# Reshaping a helical minibinder against a DUF2442 protein

The target is a DUF2442 domain-containing protein, and the binder is a helical miniprotein of 64 residues. All structures and binding outcomes here come from computational prediction, with nothing measured experimentally.

Target sequence: MFHKIRAVHTLPDYRLHIQFSEGLTKIYDVKPLFTKWAAFKRLENESELFDDVEVDTGGYGIVWNDELDLSCDELYENGKTVKTPFDGLIAMSDATLLWGLHESTLRKAIAYGKLVNGIDACKYGKQWVISAEAMKREYGQPVN

Starting binder: MEEKIEKVKKIIANKARNARMEYIHELREAGVKVDDETIKKVKDKFFEIRDELIELAIKIIKSQ

Computed backbone of the complex, before any changes:
Amino acid sequence: MFHKIRAVHTLPDYRLHIQFSEGLTKIYDVKPLFTKWAAFKRLENESELFDDVEVDTGGYGIVWNDELDLSCDELYENGKTVKTPFDGLIAMSDATLLWGLHESTLRKAIAYGKLVNGIDACKYGKQWVISAEAMKREYGQPVN
Amino acid sequence: MEEKIEKVKKIIANKARNARMEYIHELREAGVKVDDETIKKVKDKFFEIRDELIELAIKIIKSQ
Repeated sequence: MFHKIRAVHTLPDYRLHIQFSEGLTKIYDVKPLFTKWAAFKRLENESELFDDVEVDTGGYGIVWNDELDLSCDELYENGKTVKTPFDGLIAMSDATLLWGLHESTLRKAIAYGKLVNGIDACKYGKQWVISAEAMKREYGQPVN
Repeated sequence: MEEKIEKVKKIIANKARNARMEYIHELREAGVKVDDETIKKVKDKFFEIRDELIELAIKIIKSQ
């Protein structure tokens, strides 16, 4: 499964807060990499570099520079899952990608009650957010 | 010319990194074992490709 990265934020002590588009949140500790990969010592030695991290286009990884990056699979497999109030909530556009569906399919599902408005999906401001559990119930496992 | 070349270098480097990360992920999805040695080999190959494309782009720019 593609564990697409939605967002990355830095925490003290060389930790990363990783938000996955599937509604999962993990904290990843970079420090073990300082001894595994000599290049990762740059994060410790260059005081501003750690905070320059961004999500790579497409969400397959995070990047500090041309030399230093981490894959979504590394962050997923070796990050520690943390509980947040946003767990299991997926933007409609991410649900279409994860399940290989058109937005019109999900909008109709909400309109006809396959996804129950206010329970399985809810509009926060102008954006639809859908329960990952409801998506799995109605459409099975993600295909992407 | 120098400013254009630097912009193009950044574009190509970013595209190569995006493609490498996706490539490694797709290999894993296909059931290919991807260990640290494999990651290094793939990364080295994508650096070679990046550098070749940058060289080609510079030749194209200078021929204009």

The site is largely acidic. Target Asp56, Asp66 and Glu67 lie in loops, Asp69 in a strand and Asp73 in a helix, while loop residues Phe2, Trp37 and Tyr60 offer aromatic surfaces. The binder's first helix makes most of the contacts, and its second reaches target Lys36, Trp37, Glu67 and Asp69.

## Design 1: N18Q and D36S

Together, N18Q and D36S are predicted to diminish binding relative to the start. On the first helix, binder Asn18 hydrogen-bonds to target Asp56; on the second, binder Asp36 pairs with target Lys36 and rests against Trp37. Glutamine lengthens the first side chain and serine removes the second's charge, but the variant docks too uncertainly to show what either does.

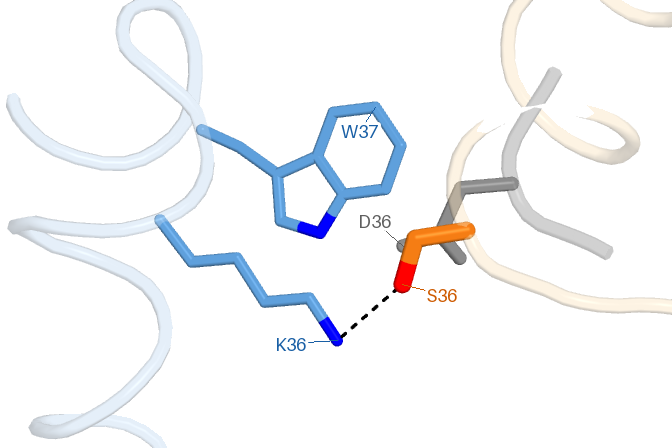
D36S beside target Lys36 and Trp37, with the old side chain gray, the new one orange and target residues blue, as in all close-ups. Dashes in these pictures mark polar contacts in a single prediction; the discussion ignores those that don't recur across predictions.

## Design 2: A13I and E22D

A13I with E22D, both in the first helix, comes out behind the start in the prediction. Binder Ala13 only grazes target Asp66, while Glu22 lies against target Tyr60. No reliable pose emerges, though the shorter aspartate would plausibly cover less of that ring.

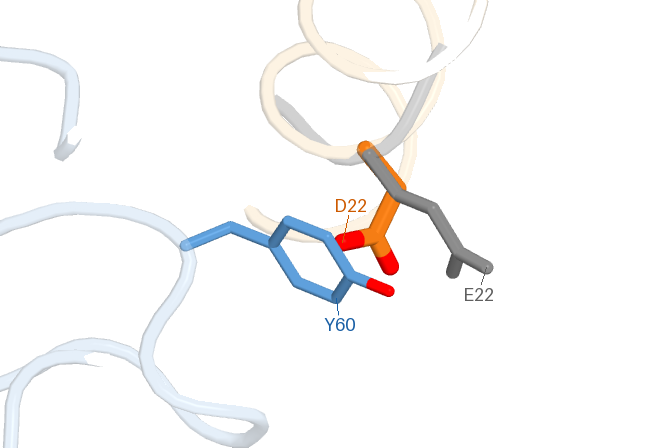
E22D near target Tyr60, overlaid on the earlier pose.

## Design 3: R20M and D36N

Combining R20M and D36N is also predicted to diminish binding. Neutral side chains cannot keep the salt bridges from binder Arg20 to target Asp69 and from binder Asp36 to target Lys36. That is a likely cost, although the variant's placement is uncertain.

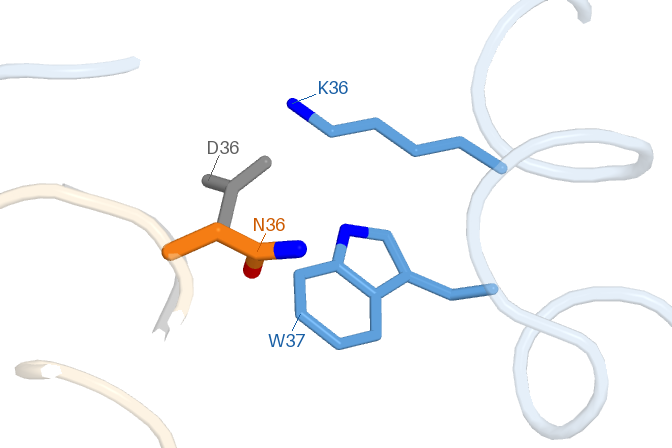
D36N near target Lys36 and Trp37, overlaid on the earlier pose.

## Design 4: M21I and H25R

M21I and H25R are predicted to boost binding greatly, and this design becomes the running best. Binder Met21 spreads across target Asp56, Tyr60, Gly61 and Asp69, whereas the compact, branched isoleucine sits on Tyr60 and Ser71. A helical turn away, Arg25 replaces the histidine's hydrogen bond to target Asp73 with a salt bridge, keeping contact with Phe2 but leaving Tyr60.

Binder Asn14 also gains hydrogen bonds to target Asp56 and the Thr57 backbone, suggesting that the helix settles differently. Neither change can be credited alone.

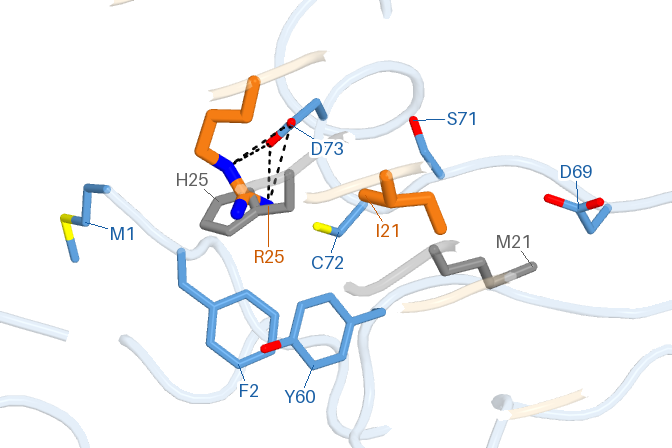
M21I and H25R among target Phe2, Tyr60, Ser71 and Asp73.

## Design 5: E22I and R25H

Adding E22I and reverting with R25H comes out ahead in the prediction, giving a new running best. Where binder Glu22 touches only target Tyr60, isoleucine reaches both Tyr60 and Phe2, a sensible match of hydrocarbon to aromatic rings. The restored His25 lies against target Phe2 and hydrogen-bonds to Asp73, and binder Asn18 gains a bond to the target's Thr57 backbone.

Arginine at 25 is evidently dispensable here. The changes carried forward are M21I and E22I.

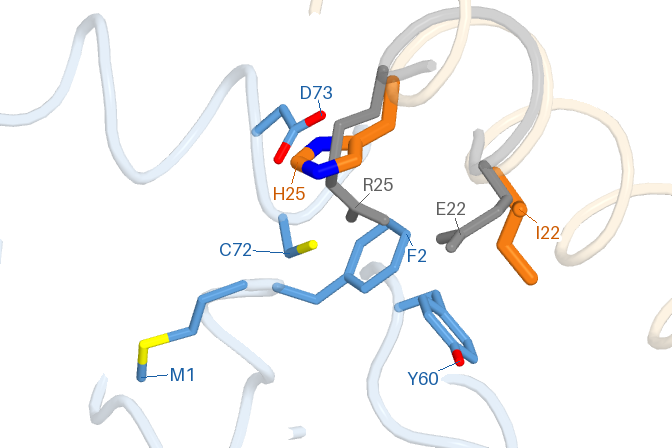
R25H and E22I beside target Phe2, Tyr60 and Asp73.

## Design 6: R17L and D36E

With R17L and D36E, the design falls far behind the running best in the prediction. Binder Arg17, on the first helix, forms salt bridges with target Asp56 and Asp66 while lying against Val63 and Asp69. Leucine touches Asp56 and Asp69 but offers them no charge, and binder Asn14 and Asn18 lose their bonds to the target's Thr57 backbone. Binder Glu36 preserves the bridge to target Lys36, making position 17 the likelier cause.

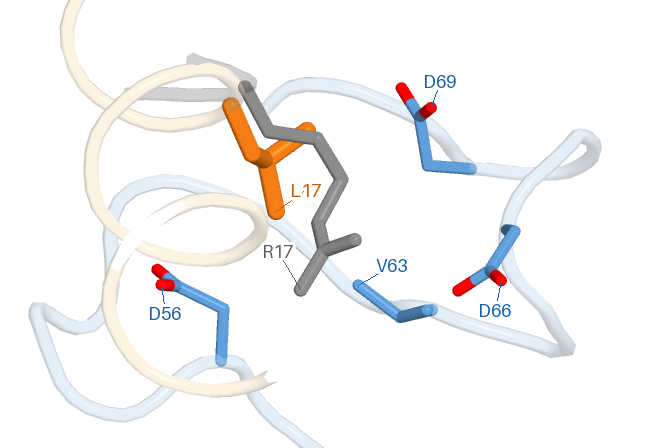
R17L among target Asp56, Val63, Asp66 and Asp69.

## Design 7: I21H and I22E

I21H plus I22E is predicted to diminish binding sharply. Both binder isoleucines, which share target Tyr60, give way to polar side chains. Losing that hydrophobic patch is a reasonable explanation, but there is no dependable pose to confirm it.

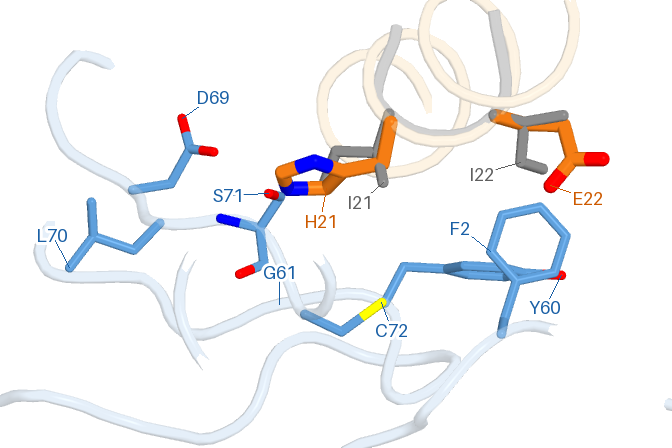
I21H and I22E near target Phe2, Tyr60 and Ser71, overlaid on the earlier pose.

## Design 8: R17N and D36E

The prediction puts R17N with D36E far behind. Short, neutral Asn17 loses the arginine's salt bridges and only brushes target Val63 and Asp69. Binder Glu36 again pairs with target Lys36, while binder Arg50 loses its bridge to target Glu67. Polarity alone seems a poor substitute for arginine's reach and charge.

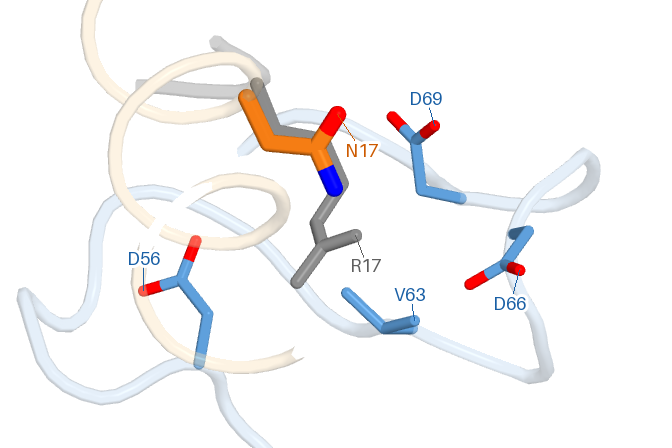
R17N with target Asp56, Val63, Asp66 and Asp69.

## Design 9: R17N and K43I

Pairing R17N with K43I is likewise predicted to diminish binding greatly. Binder Asn17 scarcely reaches target Asp69. On the second helix, Lys43 only skims target Glu67 and Asp69 in the running best, and isoleucine makes no lasting contact. A similar drop with a different accompanying change strengthens the inference that Arg17 matters.

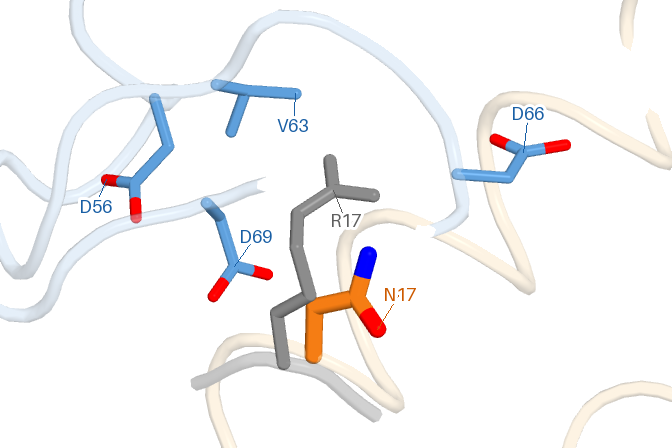
R17N amid target Asp56, Val63, Asp66 and Asp69.

## Design 10: N18D and I21M

N18D and I21M leave the design far behind in the prediction. Binder Asn18 bonds to the target's Thr57 backbone and touches Tyr60; aspartate lacks its amide donor and brings negative charge near target Asp56. Methionine restores the flexible starting side chain at 21. With the docking unresolved, either could contribute.

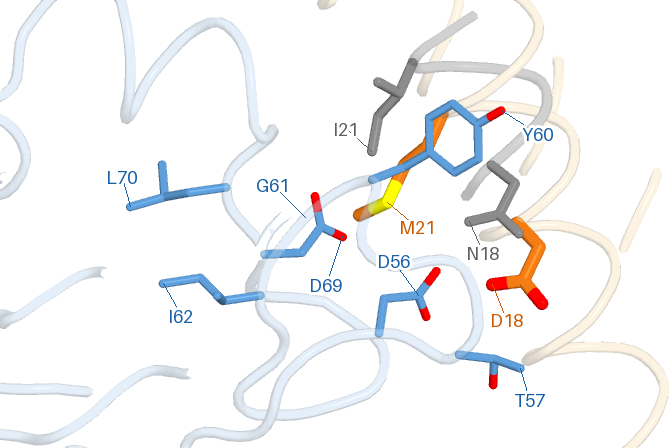
I21M and N18D near target Asp56, Thr57 and Tyr60.

## Design 11: I21L and D36G

A large drop in binding is predicted for I21L with D36G. Binder Leu21 touches the same target residues as isoleucine, Tyr60 and Ser71. Gly36, however, loses the bridge to target Lys36, hardly meets Trp37 and may loosen the second helix. Binder Asn14 also loses its hydrogen bonds, and Arg17 its bridge to target Asp66, so the effect spreads beyond the changed positions.

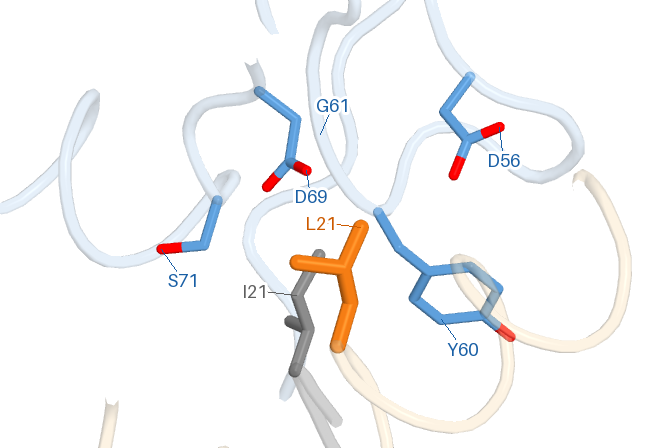
I21L beside target Tyr60 and Ser71.

## Design 12: R20K and I21F

R20K with I21F comes out behind in the prediction. Binder Lys20 keeps the salt bridge to target Asp69. Phe21 retains target Tyr60 and Ser71 and extends to Asp56, Gly61, Asp69 and Leu70, while binder Asn14 and Asn18 rearrange their hydrogen bonds. The broader contact does not explain the decline, unless the ring, like the original methionine, intrudes on the aspartates.

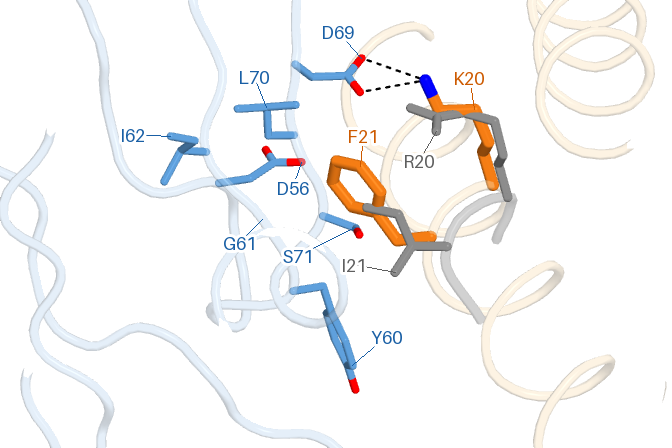
I21F and R20K among target Asp56, Tyr60, Asp69 and Ser71.

## Design 13: I22F and R50G

I22F and R50G together are predicted to diminish binding severely. Phenylalanine may be too bulky for binder Ile22's place against target Phe2 and Tyr60. Glycine removes second-helix Arg50's salt bridge to target Glu67 and its hydrogen bond to the Asp66 backbone. No trustworthy pose is available to separate these possibilities.

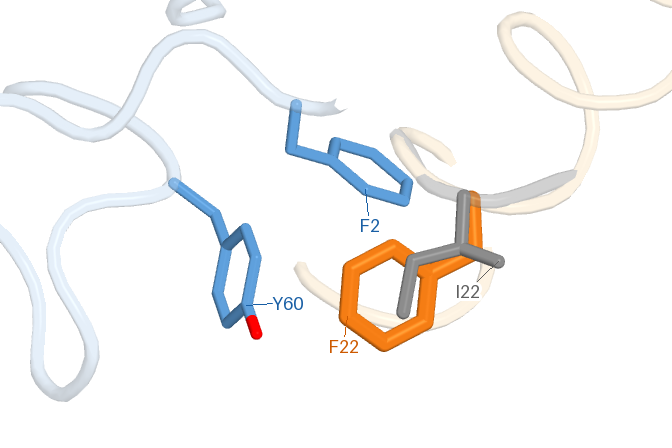
I22F beside target Phe2 and Tyr60.

## Design 14: A13P and R17I

The A13P and R17I variant lands far behind in the prediction. Binder Pro13 gains firmer contact with target Asp66, but proline tends to disrupt a helix. Ile17 touches only target Asp69, and the arginine's salt bridges are gone, probably adding to the cost.

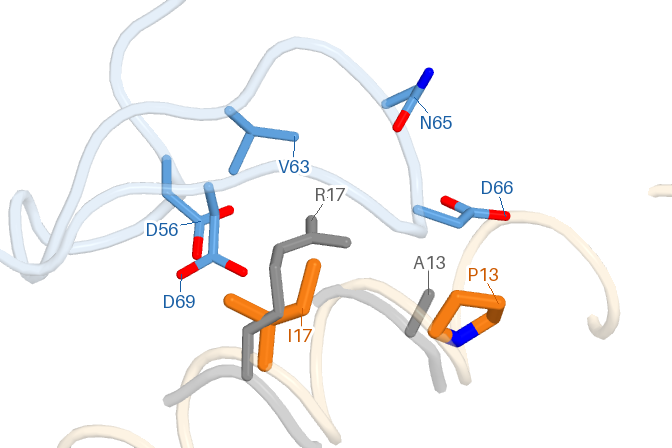
R17I and A13P near target Asp56, Asp66 and Asp69.

## Design 15: R17E and K40P

For R17E with K40P, the prediction is again greatly diminished binding. Binder Glu17 would face target Asp56 and Asp66 with a like charge. Binder Lys40 only grazes target Trp37, but proline there could distort the second helix. Both explanations are inferences, since the variant finds no convincing placement.

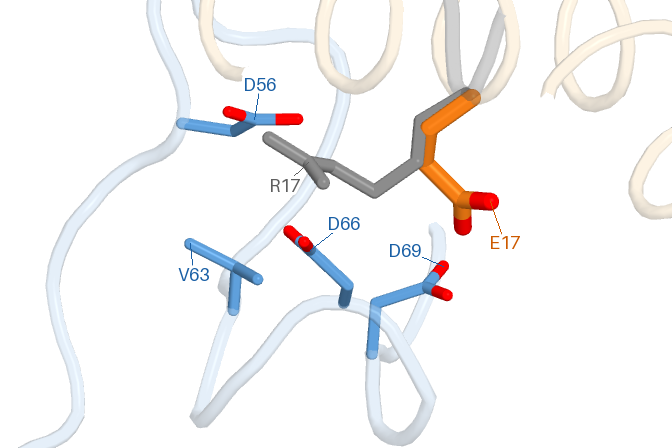
R17E near target Asp56, Asp66 and Asp69, overlaid on the earlier pose.

## Design 16: A13Y and H25S

A13Y and H25S come out far behind in the prediction. Binder Tyr13 gains a hydrogen bond to target Asp66, but Arg17 loses its bridge to that residue, perhaps through competition. Ser25 still touches target Phe2 yet is apparently too short to reach Asp73.

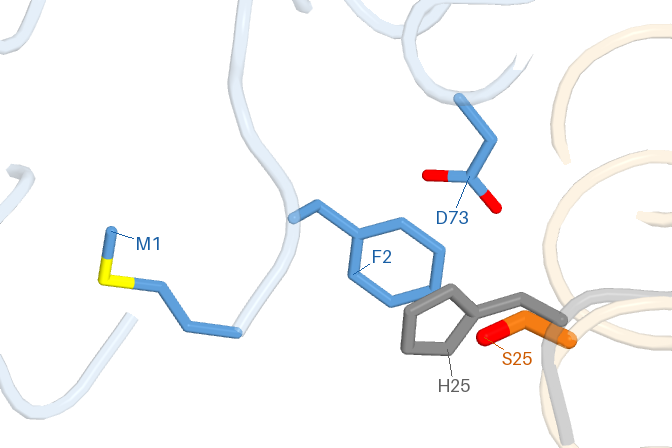
H25S with target Met1, Phe2 and Asp73.

## What the target wants from a binder

The best overall is design 5, which differs from the start only by M21I and E22I. It is predicted to bind far better, with a confidently modelled interface.

Final binder: MEEKIEKVKKIIANKARNARIIYIHELREAGVKVDDETIKKVKDKFFEIRDELIELAIKIIKSQ

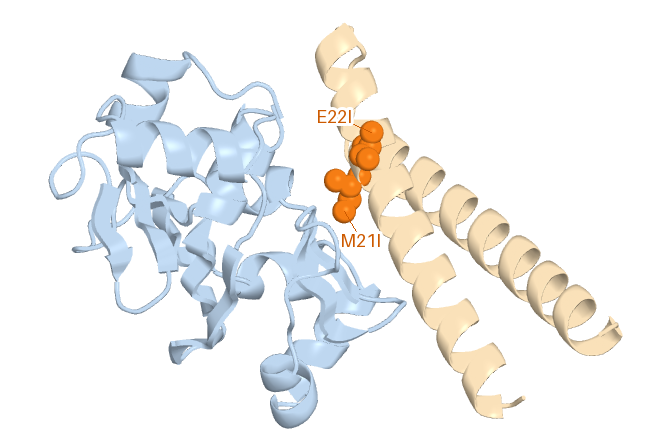
The final complex, with the target pale blue, the binder pale orange and side chains that differ from the start as orange spheres.

The predictions favor a compact hydrophobic patch surrounded by charged and polar contacts. Isoleucines at binder positions 21 and 22 cover target Tyr60, Ser71 and Phe2. Position 25 suits a side chain that can both touch target Phe2 and bond to Asp73, as histidine and arginine do.

The acidic surface favors long, positive side chains: binder Arg17 for target Asp56 and Asp66, Arg20 for Asp69, and Arg50 for Glu67, which binder Phe47 also contacts. The neutral amides of binder Asn14 and Asn18 hold the target's Thr57 backbone, and an acid at binder position 36 complements target Lys36.

Above all, the predictions argue against replacing Arg17 with a neutral or acidic residue. They also disfavor designs with polar or aromatic replacements for the two isoleucines, or with proline or glycine in the helices. Because every change came paired with another, these preferences are firmer for combinations than for single residues.